# Reshaping a nanobody against a bacterial GIY-YIG domain

The target is a GIY-YIG domain-containing protein from bacteria; this fold is best known from enzymes that cut DNA. Its sequence is MGSNPTGVTMQGGTLYILQSQETKKFYVGSTVDLERRLADHKRGNTRTTRIHIPWFLVYTEMFASLKEARTRERQIKKWKSHLRVAEMIDCSAGRAAPTL

The binder is a nanobody, and the first reference was QVQLQESGGGLVQAGGSLRLSCAVSGITVSGRNMYWYRQAPGKQRELVAIILNDGRIIYADSAKGRFTISRDNTKNTVYLQMDNLKPEDTAVYYCNAYYRLEHYWGQGTQVTVSS

Residues are numbered sequentially along each chain as shown. Every structure and binding effect described here is a computed estimate, and only experiments could confirm it.

The site centers on the target's strand residues F56, L57, V58, Y59, T60 and M62, with Q19, K24 and F26 on other strands and L34, E35, L38, A86, I89 and D90 on helices. It is largely greasy, with polar and charged groups among the hydrophobic ones. In the starting model, the nanobody's Y35 side chain hydrogen-bonded to the backbone of L57, Y37, H103 and W105 lay against F56, and Y98 covered V58.

## 1. L52I + D54E

Both substitutions fell in CDR2. L52 rested against the target's L57 and T60, while D54 made only marginal contact with T60 and M62. The candidate was predicted to bind more tightly and became the reference. I52 now touched L57 and Y59, and E54 had no lasting contact. Elsewhere, N53 gained a hydrogen bond to the backbone of T60 and E102 a salt bridge with K24, though R56 lost M62. Branched, greasy isoleucine probably suits this hydrophobic strand, but the two effects cannot be separated.

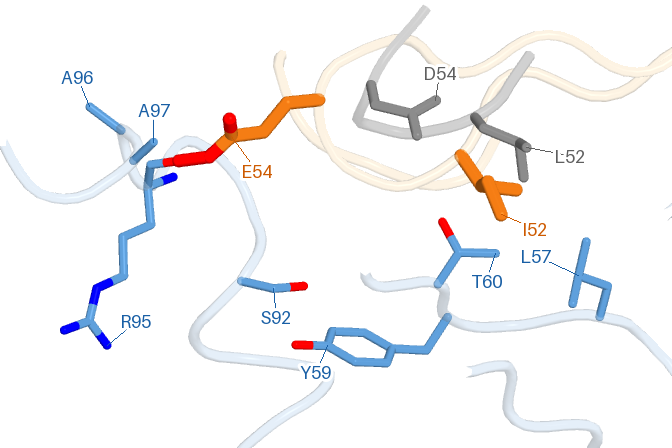
L52I and D54E near the target's L57, Y59 and T60, with old side chains in gray, new ones in orange and target residues in blue. The close-ups each come from a single predicted structure, whose polar contacts are dashed; the discussion ignores those that don't recur across predictions.

## 2. R100L + L101F

These CDR3 substitutions replaced R100, which sat at the fringe of the target's D90, and L101, which lay against A86. The candidate was predicted to bind far more weakly, so the reference stood. The model no longer placed the binder reliably, leaving no new contacts to interpret. Losing a positive charge near D90 and adding bulk beside A86 are both plausible causes.

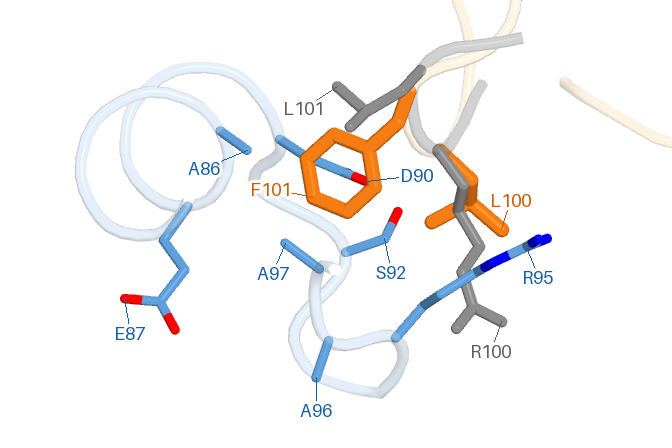
R100L and L101F, with the target's A86, E87 and D90 among the residues drawn.

## 3. G31S + Y98D

G31, in CDR1, only grazed the target's A93 and G94. Y98, in CDR3, hydrogen-bonded to Q19 and lay against V58. Binding was predicted to be far weaker, and the reference was kept. No dependable arrangement emerged from the model. A small, charged aspartate is a likely poor substitute for an aromatic ring beside V58, although G31S was changed too.

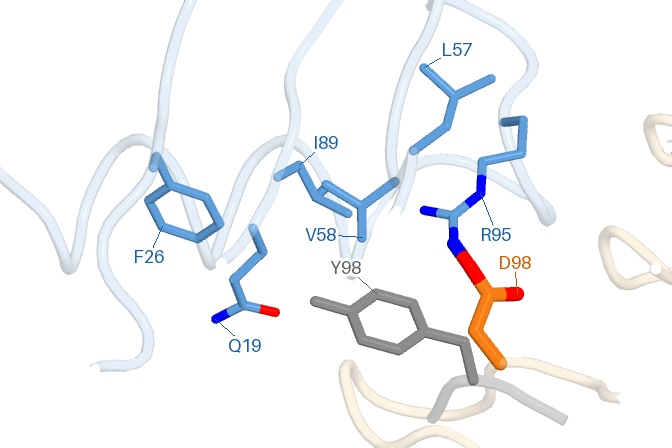
Y98D beside the target's Q19, F26, V58 and I89.

## 4. L101M + H103Q

Both positions are in CDR3. L101 rested on the target's A86, and H103 on F56. This candidate was predicted to bind more tightly and became the new reference.

The binder shifted. M101 touched F26 and A86 while its backbone hydrogen-bonded to Q19. The Q103 side chain hydrogen-bonded to both the side chain and the backbone of Q19, and also lay against F56 and V58. Y35 moved its hydrogen bond from the backbone of L57 to that of V58. Glutamine's amide can both donate and accept hydrogen bonds, which probably suits the target's own glutamine, but the pair's shares remain unresolved.

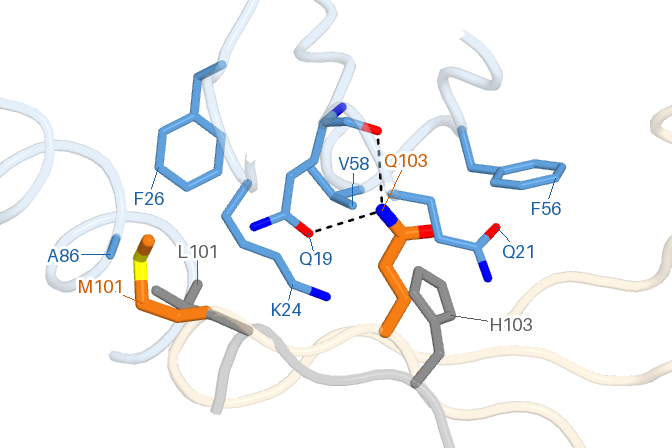
L101M and H103Q near the target's Q19, F26, F56, V58 and A86.

## 5. G31S + E102Y

G31 skirted the target's S92 and A93, while E102 in CDR3 formed a salt bridge with K24. Predicted binding was essentially unchanged, so the reference stayed. S31 found no stable partner. Y102 gave up the salt bridge but lay against K24, and M101 exchanged F26 for H82. Contact with the lysine's long side chain may have offset the lost charge pairing.

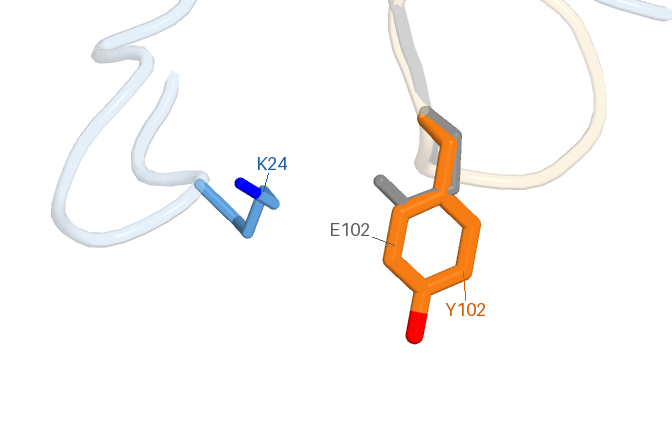
E102Y beside the target's K24.

## 6. Y98I + Y99H

In CDR3, Y98 now covered the target's Q19, F26, V58 and I89, while neighboring Y99 merely brushed D90. The candidate was predicted to bind far more weakly and was not carried forward. The binder's placement became unreliable. Isoleucine is greasy but lacks tyrosine's broad ring, so hydrophobicity alone may not be enough at 98; Y99H could also have contributed.

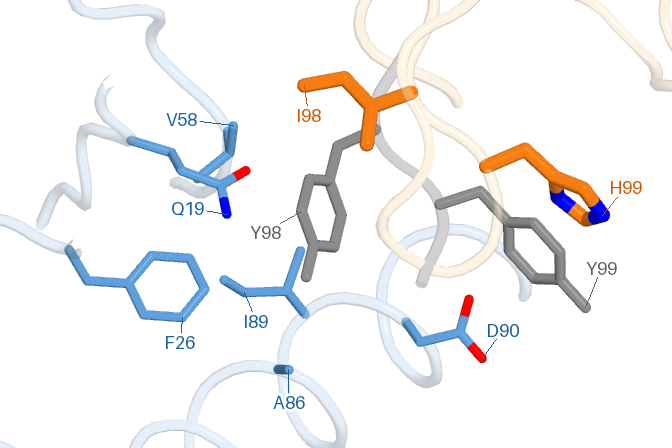
Y98I and Y99H around the target's Q19, F26, V58, I89 and D90.

## 7. I52Y + M101L

I52 in CDR2 was resting on the target's M62. M101 in CDR3 touched F26 and A86, with its backbone bonded to Q19. Binding was predicted to be much weaker, and the reference remained. With no trustworthy pose, the contacts cannot assign blame. Tyrosine may simply be too large for the space isoleucine filled.

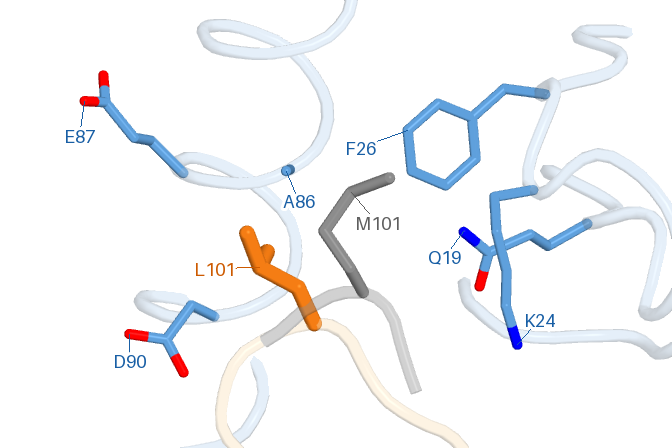
M101L near the target's Q19, F26 and A86.

## 8. N33P + R56E

N33, in CDR1, sat at the margin of the target's Y59 and T60; R56, in CDR2, lay along M62. This candidate was predicted to bind more weakly, leaving the reference in place. P33 turned to A93, while E56 still reached M62. I52 lost M62, and N53 lost a hydrogen bond to the backbone of S92. Proline's rigidity may have disturbed the neighboring contacts.

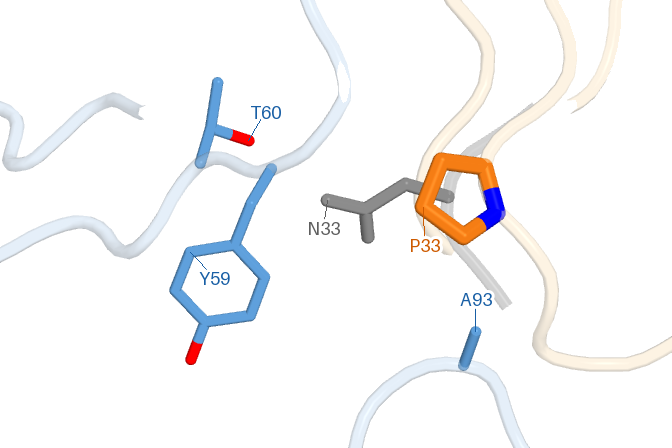
N33P near the target's Y59, T60 and A93.

## 9. R100K + Q103H

The backbone of R100 hydrogen-bonded to the target's D90. Q103 held Q19 through both its side chain and backbone, and also touched F56 and V58. Predicted binding was weaker, and the reference was retained. K100 only skimmed D90. H103 kept the bond to the Q19 side chain and contact with F56, but lost the bond to the Q19 backbone as the binder shifted. Histidine probably replaces glutamine's amide incompletely, though R100K is a second possible cause.

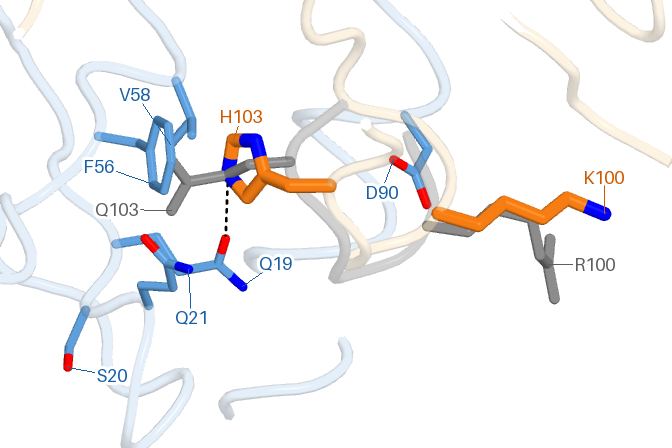
R100K and Q103H near the target's Q19, F56, V58 and D90.

## 10. G31A + Y99K

G31 lightly contacted the target's S92 and A93, and Y99 glanced against D90. The candidate was predicted to bind far more weakly and was set aside. The model gave no settled placement. Lysine's charge should in principle suit D90, so the old contacts do not explain the size of this loss.

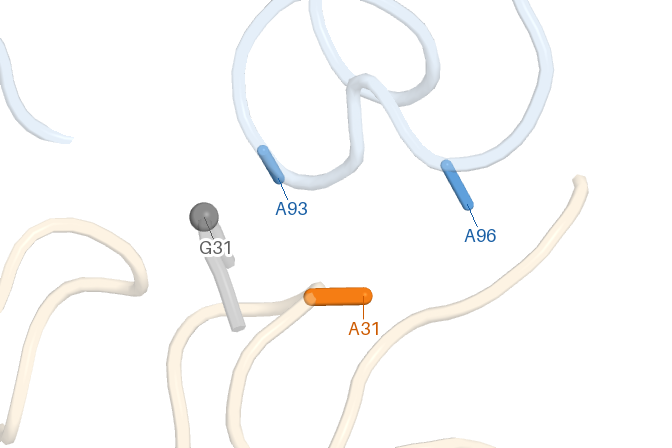
G31A near the target's A93 and A96.

## 11. Y99M + Q103H

Y99 was again at the edge of the target's D90, and Q103 made its paired hydrogen bonds to Q19. Binding was predicted to be weaker, so the reference held. M99 stayed in marginal contact with D90, while H103 kept F56 but neither bond to Q19. A new salt bridge between K64 and the target's E35 did not rescue the candidate. The lost Q19 bonds are the likelier explanation, although Y99M was also present.

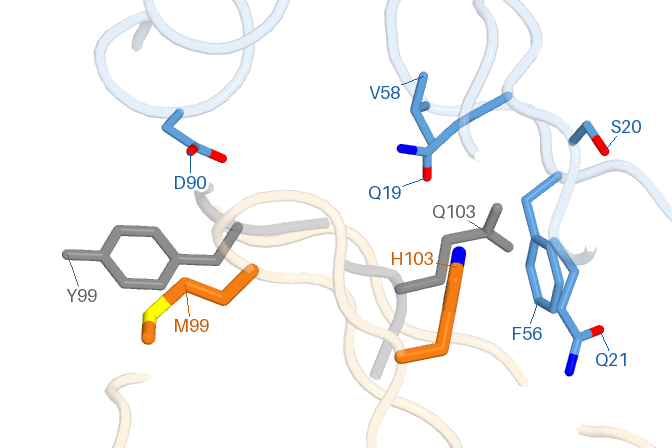
Y99M and Q103H near the target's Q19, F56, V58 and D90.

## 12. Y59F + Y98F

Y59 in CDR2 hardly met the target's E35, whereas Y98 covered Q19, F26, V58 and I89. Predicted binding was about the same, and the reference did not change. F59 remained peripheral. F98 kept all four of Tyr98's neighbors and added A86. The ring therefore appears to matter more at 98 than the hydroxyl, which is the only thing phenylalanine lacks.

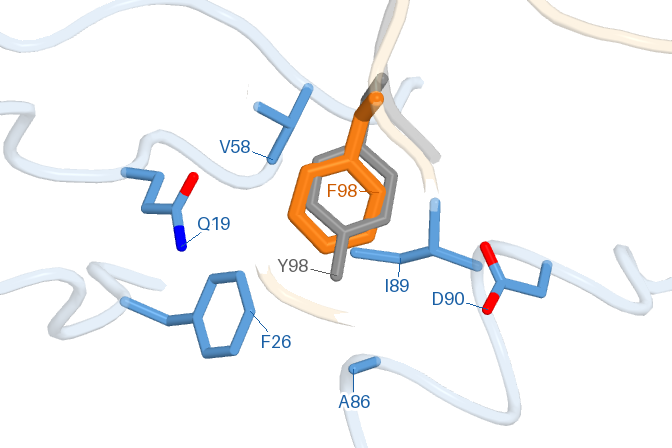
Y98F among the target's Q19, F26, V58, A86 and I89.

## 13. I58F + E102W

I58 in CDR2 rested on the target's M62, and E102 paired with K24. The candidate was predicted to bind about as tightly as the reference, which was kept. F58 turned to L34 and E35, and W102 lay against K24 without a salt bridge. Larger aromatic groups seem to be accommodated at both positions, at least together.

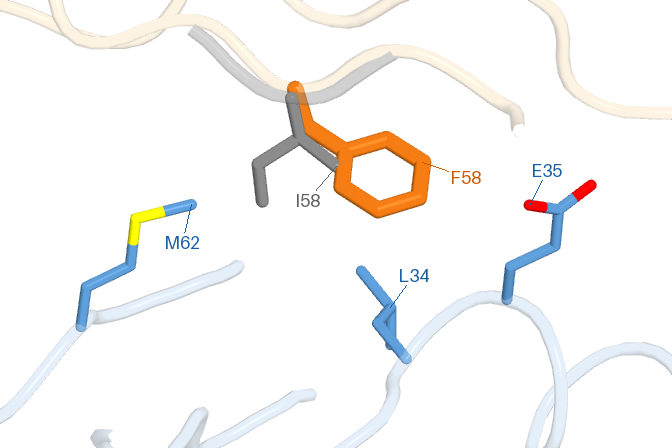
I58F near the target's L34, E35 and M62.

## 14. Y35Q + Y98S

Y35 in CDR1 touched the target's L57 and V58, and its side chain hydrogen-bonded to the backbones of V58 and Y59. Y98 filled its usual place against Q19, F26, V58 and I89. Binding was predicted to be far weaker, and the reference stood. The modelled placement fell apart. Two aromatic rings had been exchanged for smaller polar groups on a greasy surface, a likely but shared cause.

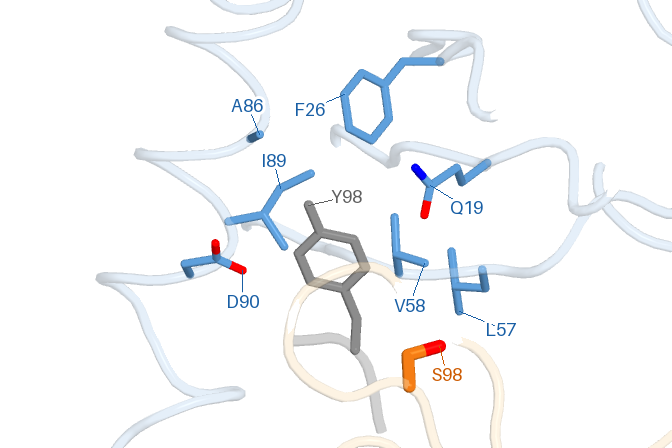
Y98S near the target's Q19, F26, V58, A86 and I89.

## 15. S30Y + R56L

S30 in CDR1 came only slightly into contact with the target's A93, while R56 lay along M62. This candidate was predicted to bind far more weakly and was dropped. No reliable pose remained. Leucine should tolerate a greasy neighbor such as M62, so the added bulk at 30 may be at fault, but the contacts do not settle it.

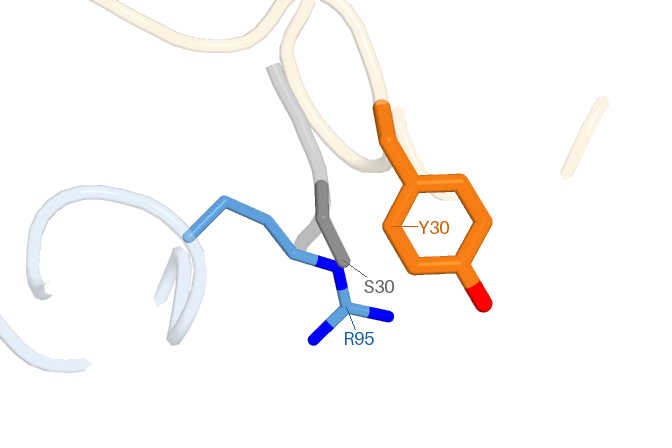
S30Y near the target's R95.

## 16. I52L + Q103H

I52 lay against the target's M62, and Q103 hydrogen-bonded to Q19. The candidate was predicted to bind more weakly, so the reference was unchanged. L52 had only slight contact with L34, L57 and T60, while H103 kept F56 but lost Q19. E54 gained T60 and M62 without making up the deficit. Loss of the amide's hydrogen bonds is a reasonable explanation, with I52L a possible contributor.

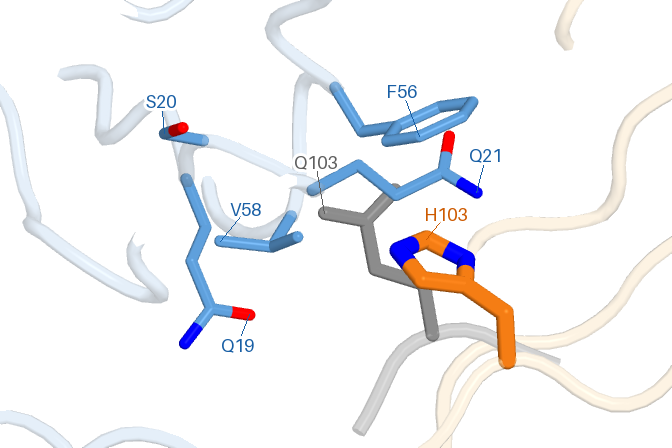
Q103H near the target's Q19, F56 and V58.

## 17. N33V + E54D

N33 sat beside the target's Y59 and T60 without firm contact, and E54 had no lasting partner. Position 54 thus returned to its original aspartate. The candidate was predicted to bind far more tightly and became the reference. V33 settled against L57 and V58, while D54 hydrogen-bonded to T60 and touched M62. The binder shifted, bringing Y35 to F56 and the backbone of L57, and I52 back to L57. Greasy valine suits that hydrophobic pair better than polar asparagine would, but D54 may share the credit.

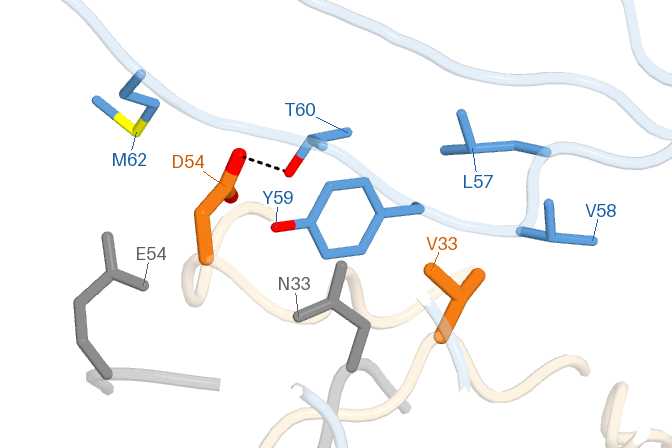
N33V and E54D near the target's L57, V58, Y59, T60 and M62.

## 18. N53A + I58V

N53 in CDR2 lay against the target's Y59 and hydrogen-bonded to both the side chain and backbone of T60. I58 rested on E35. Binding was predicted to be far weaker, and the reference was kept. A53 had no steady contact, and D54 also lost its bond to T60. V58 still met E35, so the loss of asparagine's polar side chain is the more likely cause.

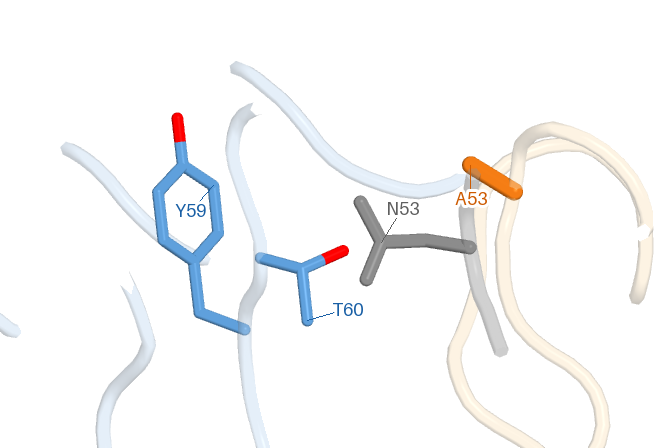
N53A near the target's Y59 and T60.

## 19. D54W + I58K

D54 hydrogen-bonded to the target's T60 and touched M62, while I58 lay against E35. The candidate was predicted to bind far more weakly, and the reference remained. W54 spread over T60, E61, M62, A97 and P98, yet K58 barely met E35 and I52 lost L57. More contact did not mean tighter predicted binding; tryptophan's bulk may have cost more than it gained.

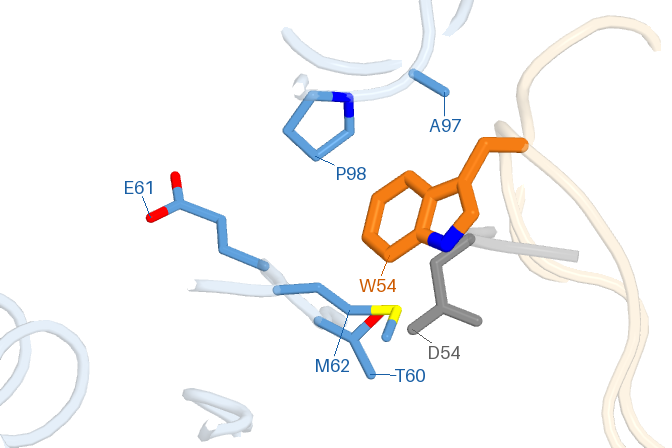
D54W near the target's T60, E61, M62, A97 and P98.

## The resulting design

The best design was the reference set by N33V + E54D. It differs from the start by N33V, L52I, L101M and H103Q, and is predicted to bind far more tightly: QVQLQESGGGLVQAGGSLRLSCAVSGITVSGRVMYWYRQAPGKQRELVAIIINDGRIIYADSAKGRFTISRDNTKNTVYLQMDNLKPEDTAVYYCNAYYRMEQYWGQGTQVTVSS

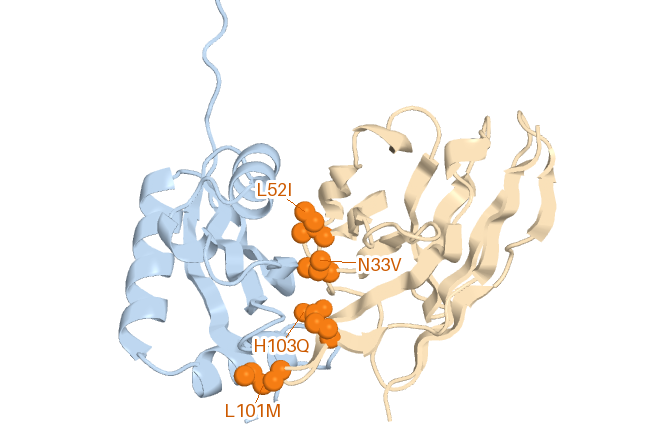
The whole complex, with the target in pale blue, the binder in pale orange and the side chains that differ from the start as orange spheres.

## What this target wants from a binder

The predictions favor a greasy, well-fitted center with a few precise polar contacts around it. At 98, they favor an aromatic ring over the target's F26, V58 and I89: phenylalanine held up, while aspartate, isoleucine and serine accompanied large losses. Y35 also appears valuable, although its only replacement was tested alongside Y98S.

At 33, valine looks better than asparagine or proline, and at 52 isoleucine looks better than leucine or tyrosine. Partner substitutions leave some doubt about each. N53 is best kept for its hydrogen bonds to T60. Aspartate at 54 bonds to T60 in the best design, but the choice between aspartate and glutamate is unsettled; tryptophan there is a poor bet.

In CDR3, glutamine at 103 is favored for reaching Q19, since every return to histidine came with weaker predicted binding. Methionine at 101 suits F26 and A86, though its benefit was never isolated. Position 102 is more forgiving: glutamate can pair with K24, and aromatic residues can lie against it.

What to avoid is a small polar or charged residue at 98, loss of the polar side chain at 53, and added bulk merely to gain contacts. Positions 31, 56, 58, 99 and 100 still need single substitutions before firm rules can be drawn.